Designing a nanobody against ClpS

Target, the ATP-dependent Clp protease adapter protein ClpS: MSKKNDWLDFDQLAEDKVRDALKPPSMYKVMLMNDDYTPMEFVIDVLQKFFSYDVERATQLMLTVHYRGKAICGIFTAEVAETKVAMVNEYARENEHPLLCTLEKA

Starting nanobody (numbered sequentially, not by an antibody scheme): EVQLVESGGGLVQAGGSLRLSCAASGFTLSNGFMGWYRQAPGKQRVVVASIFLSDVKYYPDSVKGRFTISRDNAKNTVYLQMNSLKPEDTAVYYCAKLERLGSDPDHWGQGTQVTVSS

Backbone model:
Amino acid sequence: MSKKNDWLDFDQLAEDKVRDALKPPSMYKVMLMNDDYTPMEFVIDVLQKFFSYDVERATQLMLTVHYRGKAICGIFTAEVAETKVAMVNEYARENEHPLLCTLEKA
Amino acid sequence: EVQLVESGGGLVQAGGSLRLSCAASGFTLSNGFMGWYRQAPGKQRVVVASIFLSDVKYYPDSVKGRFTISRDNAKNTVYLQMNSLKPEDTAVYYCAKLERLGSDPDHWGQGTQVTVSS
């Protein structure tokens, strides 16, 4: 008369795996931070080169960095965000600018 | 030598309009990043408009929809059209050349007084 355990456990495990598989991936904001030394034209170049903005949008984001301290350049998965941050920071240092790109969980 | 000369300030009643001009010399305006700033008595200079390549523009919320920055590259001149003026807009208005993030502009005009009476 008793038996409920084993098949209930399998049903619960299957439902848990389906729920886990439906979770969206964690997303990260990639941001540029203000400083007192980086040329504005360089920031526009970065935004066009690594984030595919046209000149109008890149300039608007640069001005947001300048006047408001930082700007979100895009939102990506963890691996893409880490790659963008590394590429931007390497490019800035190659050009002898202190511009800082960071990431933060969205 | 970079020089910026503002003109067009004056006394105007609330709800009125003024157009400021900034004549630039010592550089080509089409390659410059320019801003208008204002300073009310006892306060810091703050940006009210900026203009960049392809006439990309930036305005703080306090003036958005009322102020318009523009330029005439042939005259090497930047303009600020100010509409629906309020007494709170009373300040000395400065034209400035921007070059780097975060820093105050390296070059300023002498300023032009705008006074808005109620």

Every structure and every effect on binding described here comes from computation, and none has been measured.

1. What does R100I/S103G do in the nanobody's CDR3 loop? Result: Predicted binding is about the same, and the starting design remains the parent. Ile100 still lies against target Tyr37, but it loses the hydrogen bond Arg100 makes to that residue's backbone and trades target Pro39 for Thr38. Gly103 gives up the serine's hydrogen bond to the backbone of target Asp36.

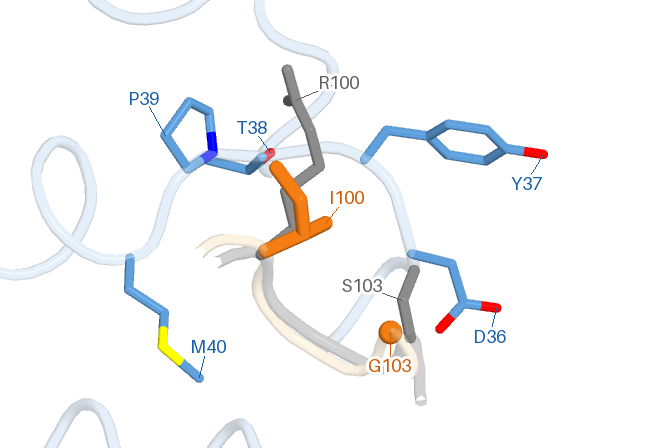
R100I/S103G near target Asp36, Tyr37 and Thr38, with old side chains in gray, new ones in orange and target residues in blue. These views use one predicted model apiece and draw its polar contacts as dashes; the description keeps to bonds found in a majority of the models.

2. How does V56F, an aromatic ring in CDR2, fare? Result: It is expected to hurt. Val56 rests on Glu56, Thr59 and Gln60 of a target helix, whereas Phe56 leaves target Glu56 and reaches Leu63. The ring may fit this stretch of helix less well than the compact valine.

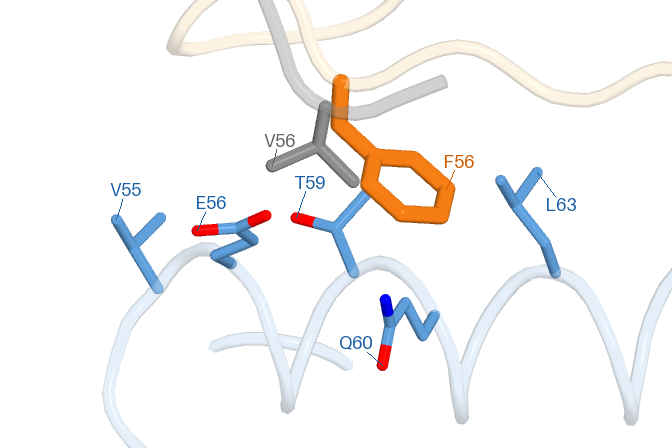
V56F beside target Glu56, Thr59, Gln60 and Leu63.

3. What follows from S54R/V56T/G102R? Result: The design is predicted to bind worse. Arg54 settles against target Val55, but Thr56 keeps only Thr59 of the valine's target partners. Arg102 adds contact with target Asp36 while losing the glycine's backbone hydrogen bond to Asn34. The losses at either 56 or 102 could be responsible.

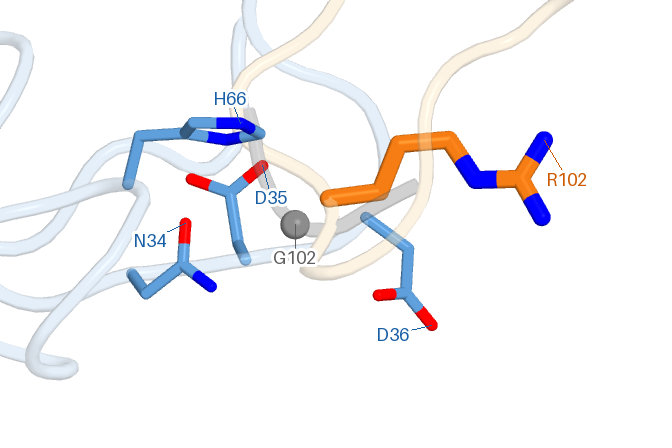
G102R with target Asn34, Asp35, Asp36 and His66.

4. What happens with L101K, in CDR3? Result: The predicted loss is large. Leu101 sits among target Asp35, Thr38, Val43, Met62, Val65 and His66, with a backbone hydrogen bond to Thr38. The lysine design cannot be placed reliably on the target, so its contacts are unknown. Burying a charge in this largely nonpolar pocket is probably costly.

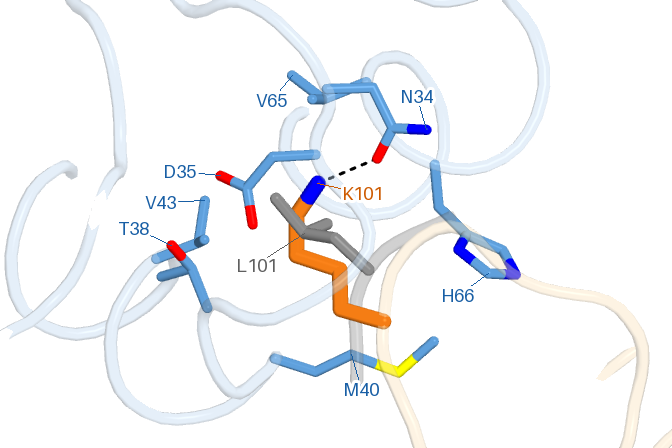
L101K with target Thr38, Val43, Val65 and His66.

5. What does S103G do alone? Result: It is predicted to stabilize the complex, and this design becomes the parent. Ser103 bonds to the backbone of target Asp36, while Gly103 bonds to that residue through its own backbone. Nanobody Arg100 gains contact with target Asp36, as do Phe33 with target Ile44 and Leu53 with target Val55, though nanobody Tyr37 loses its hydrogen bond to target Tyr67. Glycine's flexibility may let the loop settle differently, a benefit that R100I apparently cancels in design 1.

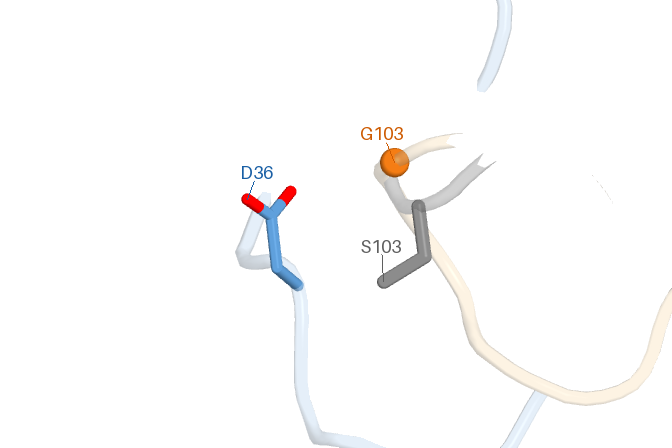
S103G next to target Asp36.

6. How does the new parent respond to E99T/L101F? Result: It is predicted to bind far worse. Thr99 preserves the backbone hydrogen bond to target Met40. Phe101 retains the leucine's contacts and adds target His66 and Leu99, so lost pocket contacts are not the explanation. The ring may crowd the pocket, although its effect cannot be separated from that of E99T.

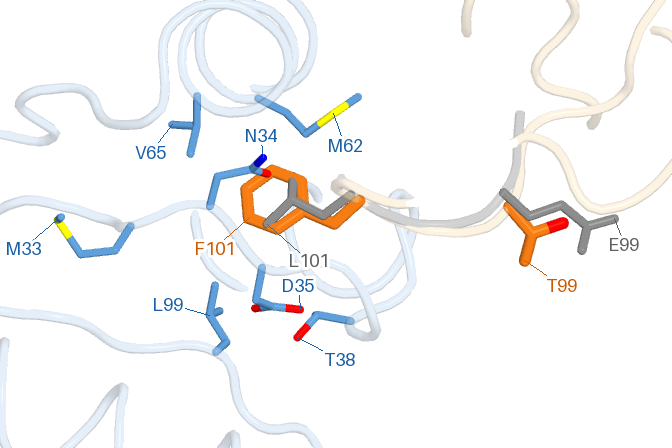
E99T/L101F with target Asn34, Thr38, Met62, Val65 and Leu99.

7. What is the effect of V56I/L98I/G102D? Result: These changes are predicted to destabilize the complex greatly. Ile56 loses target Glu56 and Gln60, and Ile98 keeps target Met40 but loses His66. Asp102 forms hydrogen bonds with target Asn34 and His66, yet brings its negative charge close to Asp36. Repulsion and poorer packing may both contribute.

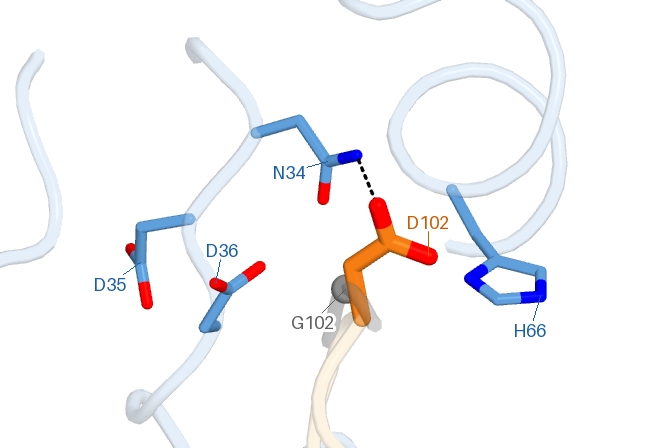
G102D among target Asn34, Asp35, Asp36 and His66.

8. How does L101Y compare with the parent? Result: It is far inferior by the score. Tyr101 keeps the leucine's backbone hydrogen bonds and pocket contacts, and extends to target Met33 and Leu99. Since it is the only change, the pocket seems ill suited to a large ring with a polar tip. Touching more residues need not mean fitting better.

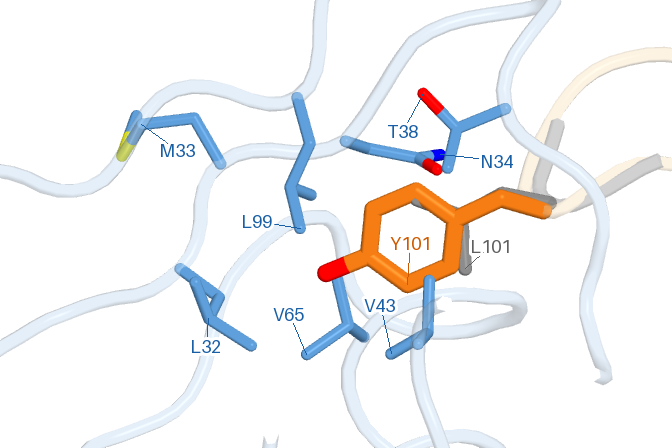
L101Y with target Met33, Thr38, Val43, Val65 and Leu99.

9. What comes of adding positive charges through L53K/S54R/G102R? Result: A large predicted loss follows. Lys53 exchanges contact with target Ile44 for a salt bridge to Glu41, and Arg54 leans on target Val55. Arg102 forms a salt bridge with target Asp36, but the backbone hydrogen bonds from position 102 to target Asn34 and from Gly103 to target Asp36 disappear. The new charge pairs apparently cannot repay the lost packing and backbone bonding.

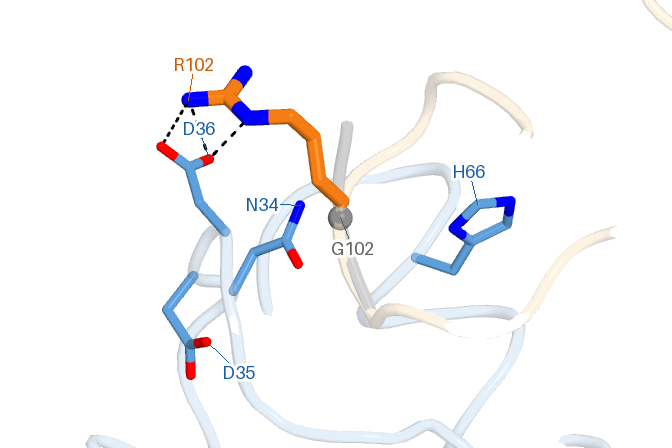
G102R beside target Asn34, Asp35, Asp36 and His66.

10. Where does F52G/R100K lead? Result: The pair is expected to help and is carried forward in a new parent. Phe52 touches target Met40, Thr59, Met62 and Leu63, while Gly52 only grazes Thr59. Lys100 keeps target Tyr37 but lets go of Asp36. These losses do not explain the gain. However, nanobody Phe33 shifts from target Glu41 and Ile44 to Met62, and nanobody Ser50 closes in on target Tyr67, so removing the ring may let its neighbors seat better. Neither change is tested alone.

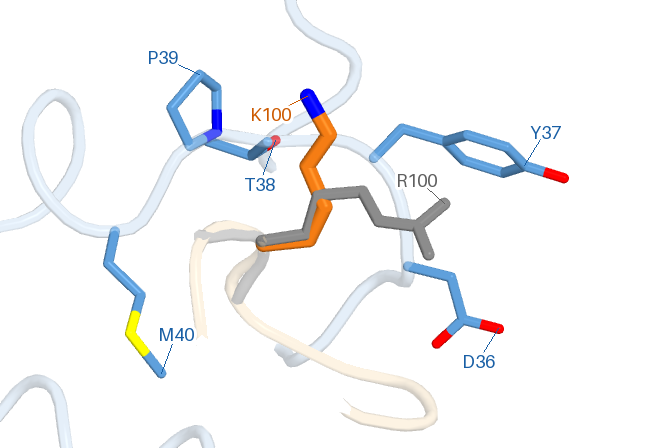
R100K near target Asp36, Tyr37 and Pro39.

11. What does proline do in K100P? Result: It is expected to hurt badly. Lys100 lies against target Tyr37, whereas Pro100 loses that contact and merely brushes the nearby surface. Proline also restricts the backbone, which may distort the loop just before nanobody Leu101.

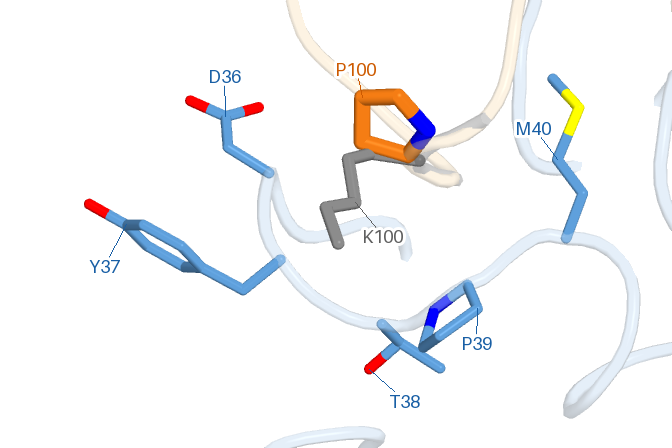
K100P with target Asp36, Tyr37, Thr38 and Met40.

12. How does S50T/L98D turn out? Result: The design is predicted to bind much worse. Thr50 keeps the serine's hydrogen bond to target Tyr67 and adds contact with Leu63. Asp98 stays beside target Met40 but loses His66, and nanobody Lys100 slips off target Tyr37. A carboxylate against a nonpolar methionine is a plausible cause, though the changes come together.

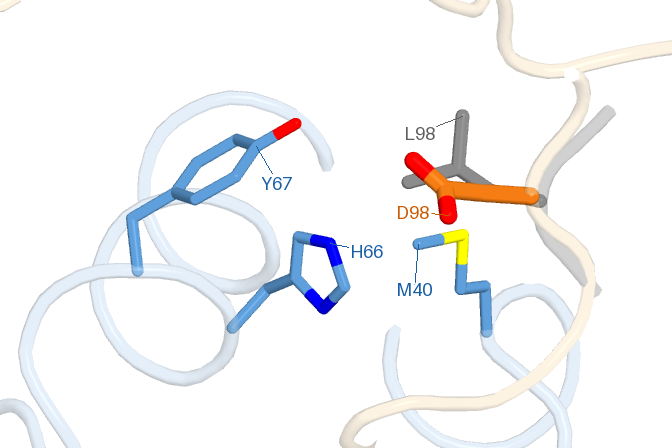
L98D beside target Met40, His66 and Tyr67.

13. What about K100T/L101M? Result: This pair is predicted to destabilize the complex. Thr100 holds on to target Tyr37 and adds a hydrogen bond to the backbone of Asp36. Met101 preserves the backbone bonds and reaches target Asp35 and Leu99, but loses Met62. The flexible, unbranched methionine may fill the pocket less snugly than leucine.

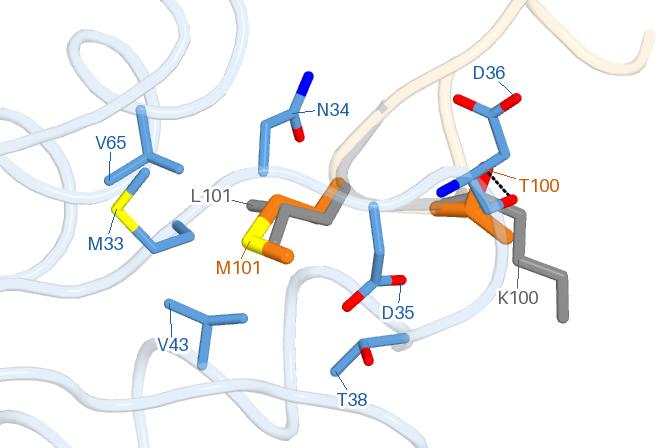
K100T/L101M with target Asn34, Asp35, Asp36, Thr38, Val43 and Val65.

14. What happens when G52H places a histidine in CDR2? Result: The predicted loss is large. Where Gly52 hardly meets the target, His52 hydrogen-bonds to target Glu41 and touches Ile44 and Thr59. Meanwhile, nanobody Ser50 loses its packing against target Tyr67, and nanobody Leu53 leaves target Val55. Together with design 10, this suggests that a ring at 52 displaces its neighbors.

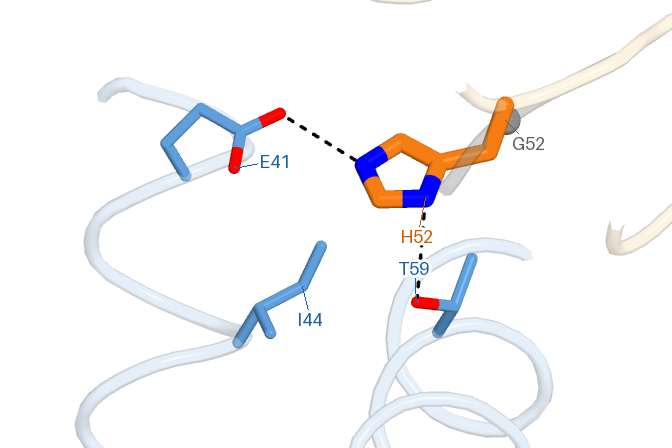
G52H near target Glu41, Ile44 and Thr59.

15. How does S50T/S54A/K57T, all in CDR2, perform? Result: It brings a predicted gain and becomes the parent. Thr50 maintains the hydrogen bond and packing with target Tyr67 and, with its extra methyl group, also reaches Leu63. Ala54 touches target Glu56 just as serine does, and position 57 has no lasting target contact before or after. Thr50 offers the clearest explanation but is not isolated. Its presence here also points to L98D as the likely problem in design 12.

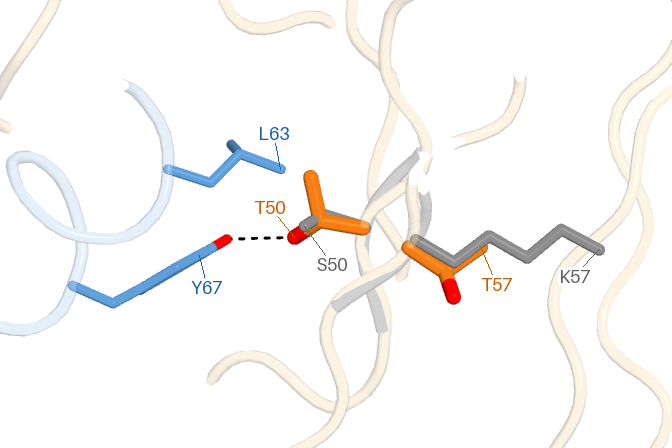
S50T/K57T with target Leu63 and Tyr67.

16. What does K100L/G102R do to this parent? Result: The design is far inferior by the score. Leu100 lies on target Tyr37 as lysine does. Arg102 keeps the backbone bonds to target Asn34 and Asp35 and makes a salt bridge with Asp36, but nanobody Gly103 again loses its bond to that aspartate. Every design that replaces Gly102 brings a predicted loss, hinting that a side chain here disturbs the loop, although each carries other changes.

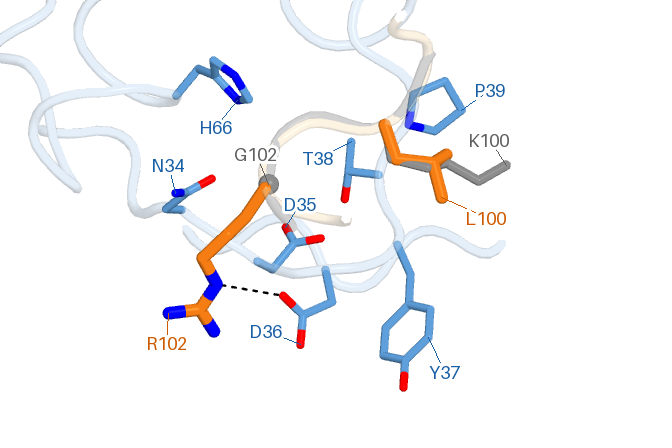
K100L/G102R with target Asn34, Asp35, Asp36 and Tyr37.

17. What is the outcome of Y58F/L98S? Result: The pair is expected to hurt. Phe58 rests on target Tyr67 as the tyrosine does, while Ser98 keeps target Met40 but falls short of His66. Isoleucine and aspartate at 98 lose the same contact, which suggests that leucine has the shape to span these residues.

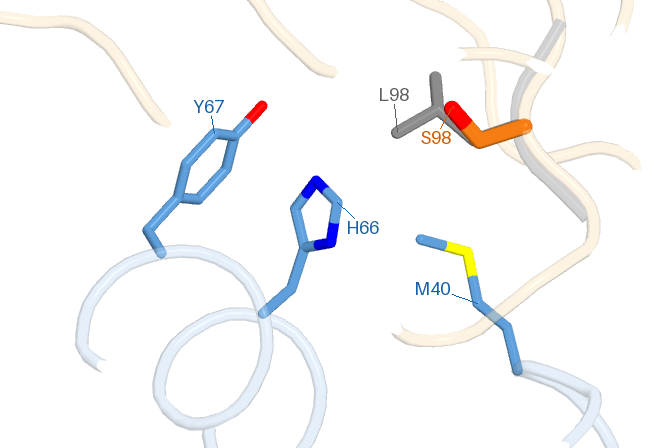
L98S near target Met40, His66 and Tyr67.

18. How does V56R fare? Result: It is predicted to bind worse, so the parent stands. Arg56 touches target Glu56, Thr59 and Gln60 just as valine does, with no salt bridge to the glutamate, and nanobody Thr50 loses target Leu63. The long side chain may shift CDR2 while offering nothing in return.

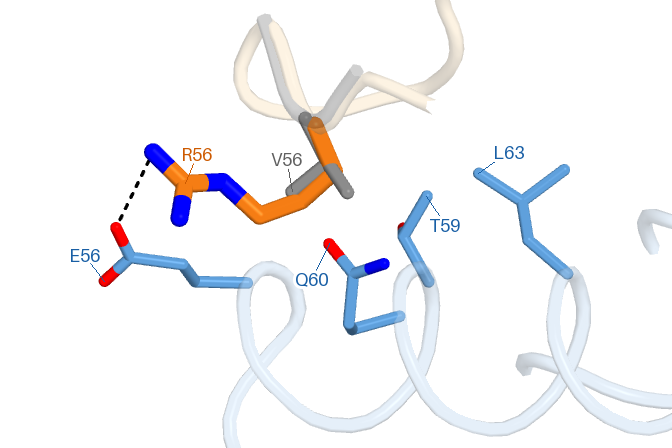
V56R beside target Glu56, Thr59, Gln60 and Leu63.

The best design overall is design 15, which carries S50T/F52G/S54A/K57T/R100K/S103G. It is predicted to bind far better than the starting nanobody, and its interface is modelled with confidence.

Final nanobody: EVQLVESGGGLVQAGGSLRLSCAASGFTLSNGFMGWYRQAPGKQRVVVATIGLADVTYYPDSVKGRFTISRDNAKNTVYLQMNSLKPEDTAVYYCAKLEKLGGDPDHWGQGTQVTVSS

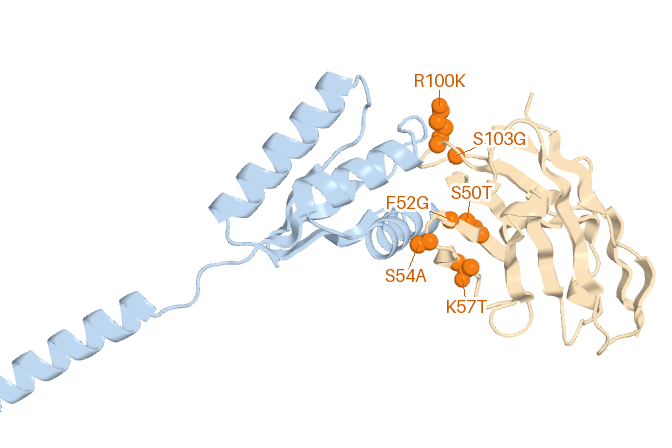
The whole final complex, with ClpS in pale blue, the nanobody in pale orange and side chains that differ from the start as orange spheres.

Against ClpS, the predictions favor a CDR3 that places Leu101 in the pocket lined by target Asn34, Thr38, Val43, Met62 and Val65. Around it, the backbone of nanobody residues 99 and 101 to 103 hydrogen-bonds to target Met40, Thr38, His66 and Asn34 to Asp36, with glycine preferred at 102 and 103. Leucine at 98 spans target Met40 and His66, and a side chain such as lysine at 100 covers target Tyr37.

Along the target's helices, the predictions favor compact CDR2 residues: threonine at 50 against target Leu63 and Tyr67, glycine at 52, and valine at 56 against target Glu56, Thr59 and Gln60. Nanobody Phe33, Val47, Leu53 and Tyr58 supply the surrounding packing. The support for Thr50, Leu98 and Gly102 is less direct, since it comes only from combined changes.

The predictions disfavor a charge or an aromatic ring at 101, proline at 100, a ring at 52, bulky residues at 56 and, less certainly, polar residues at 98 or charged ones at 102. They favor preserving the loop's backbone hydrogen bonds and its fit in the pocket over adding salt bridges or extra contacts.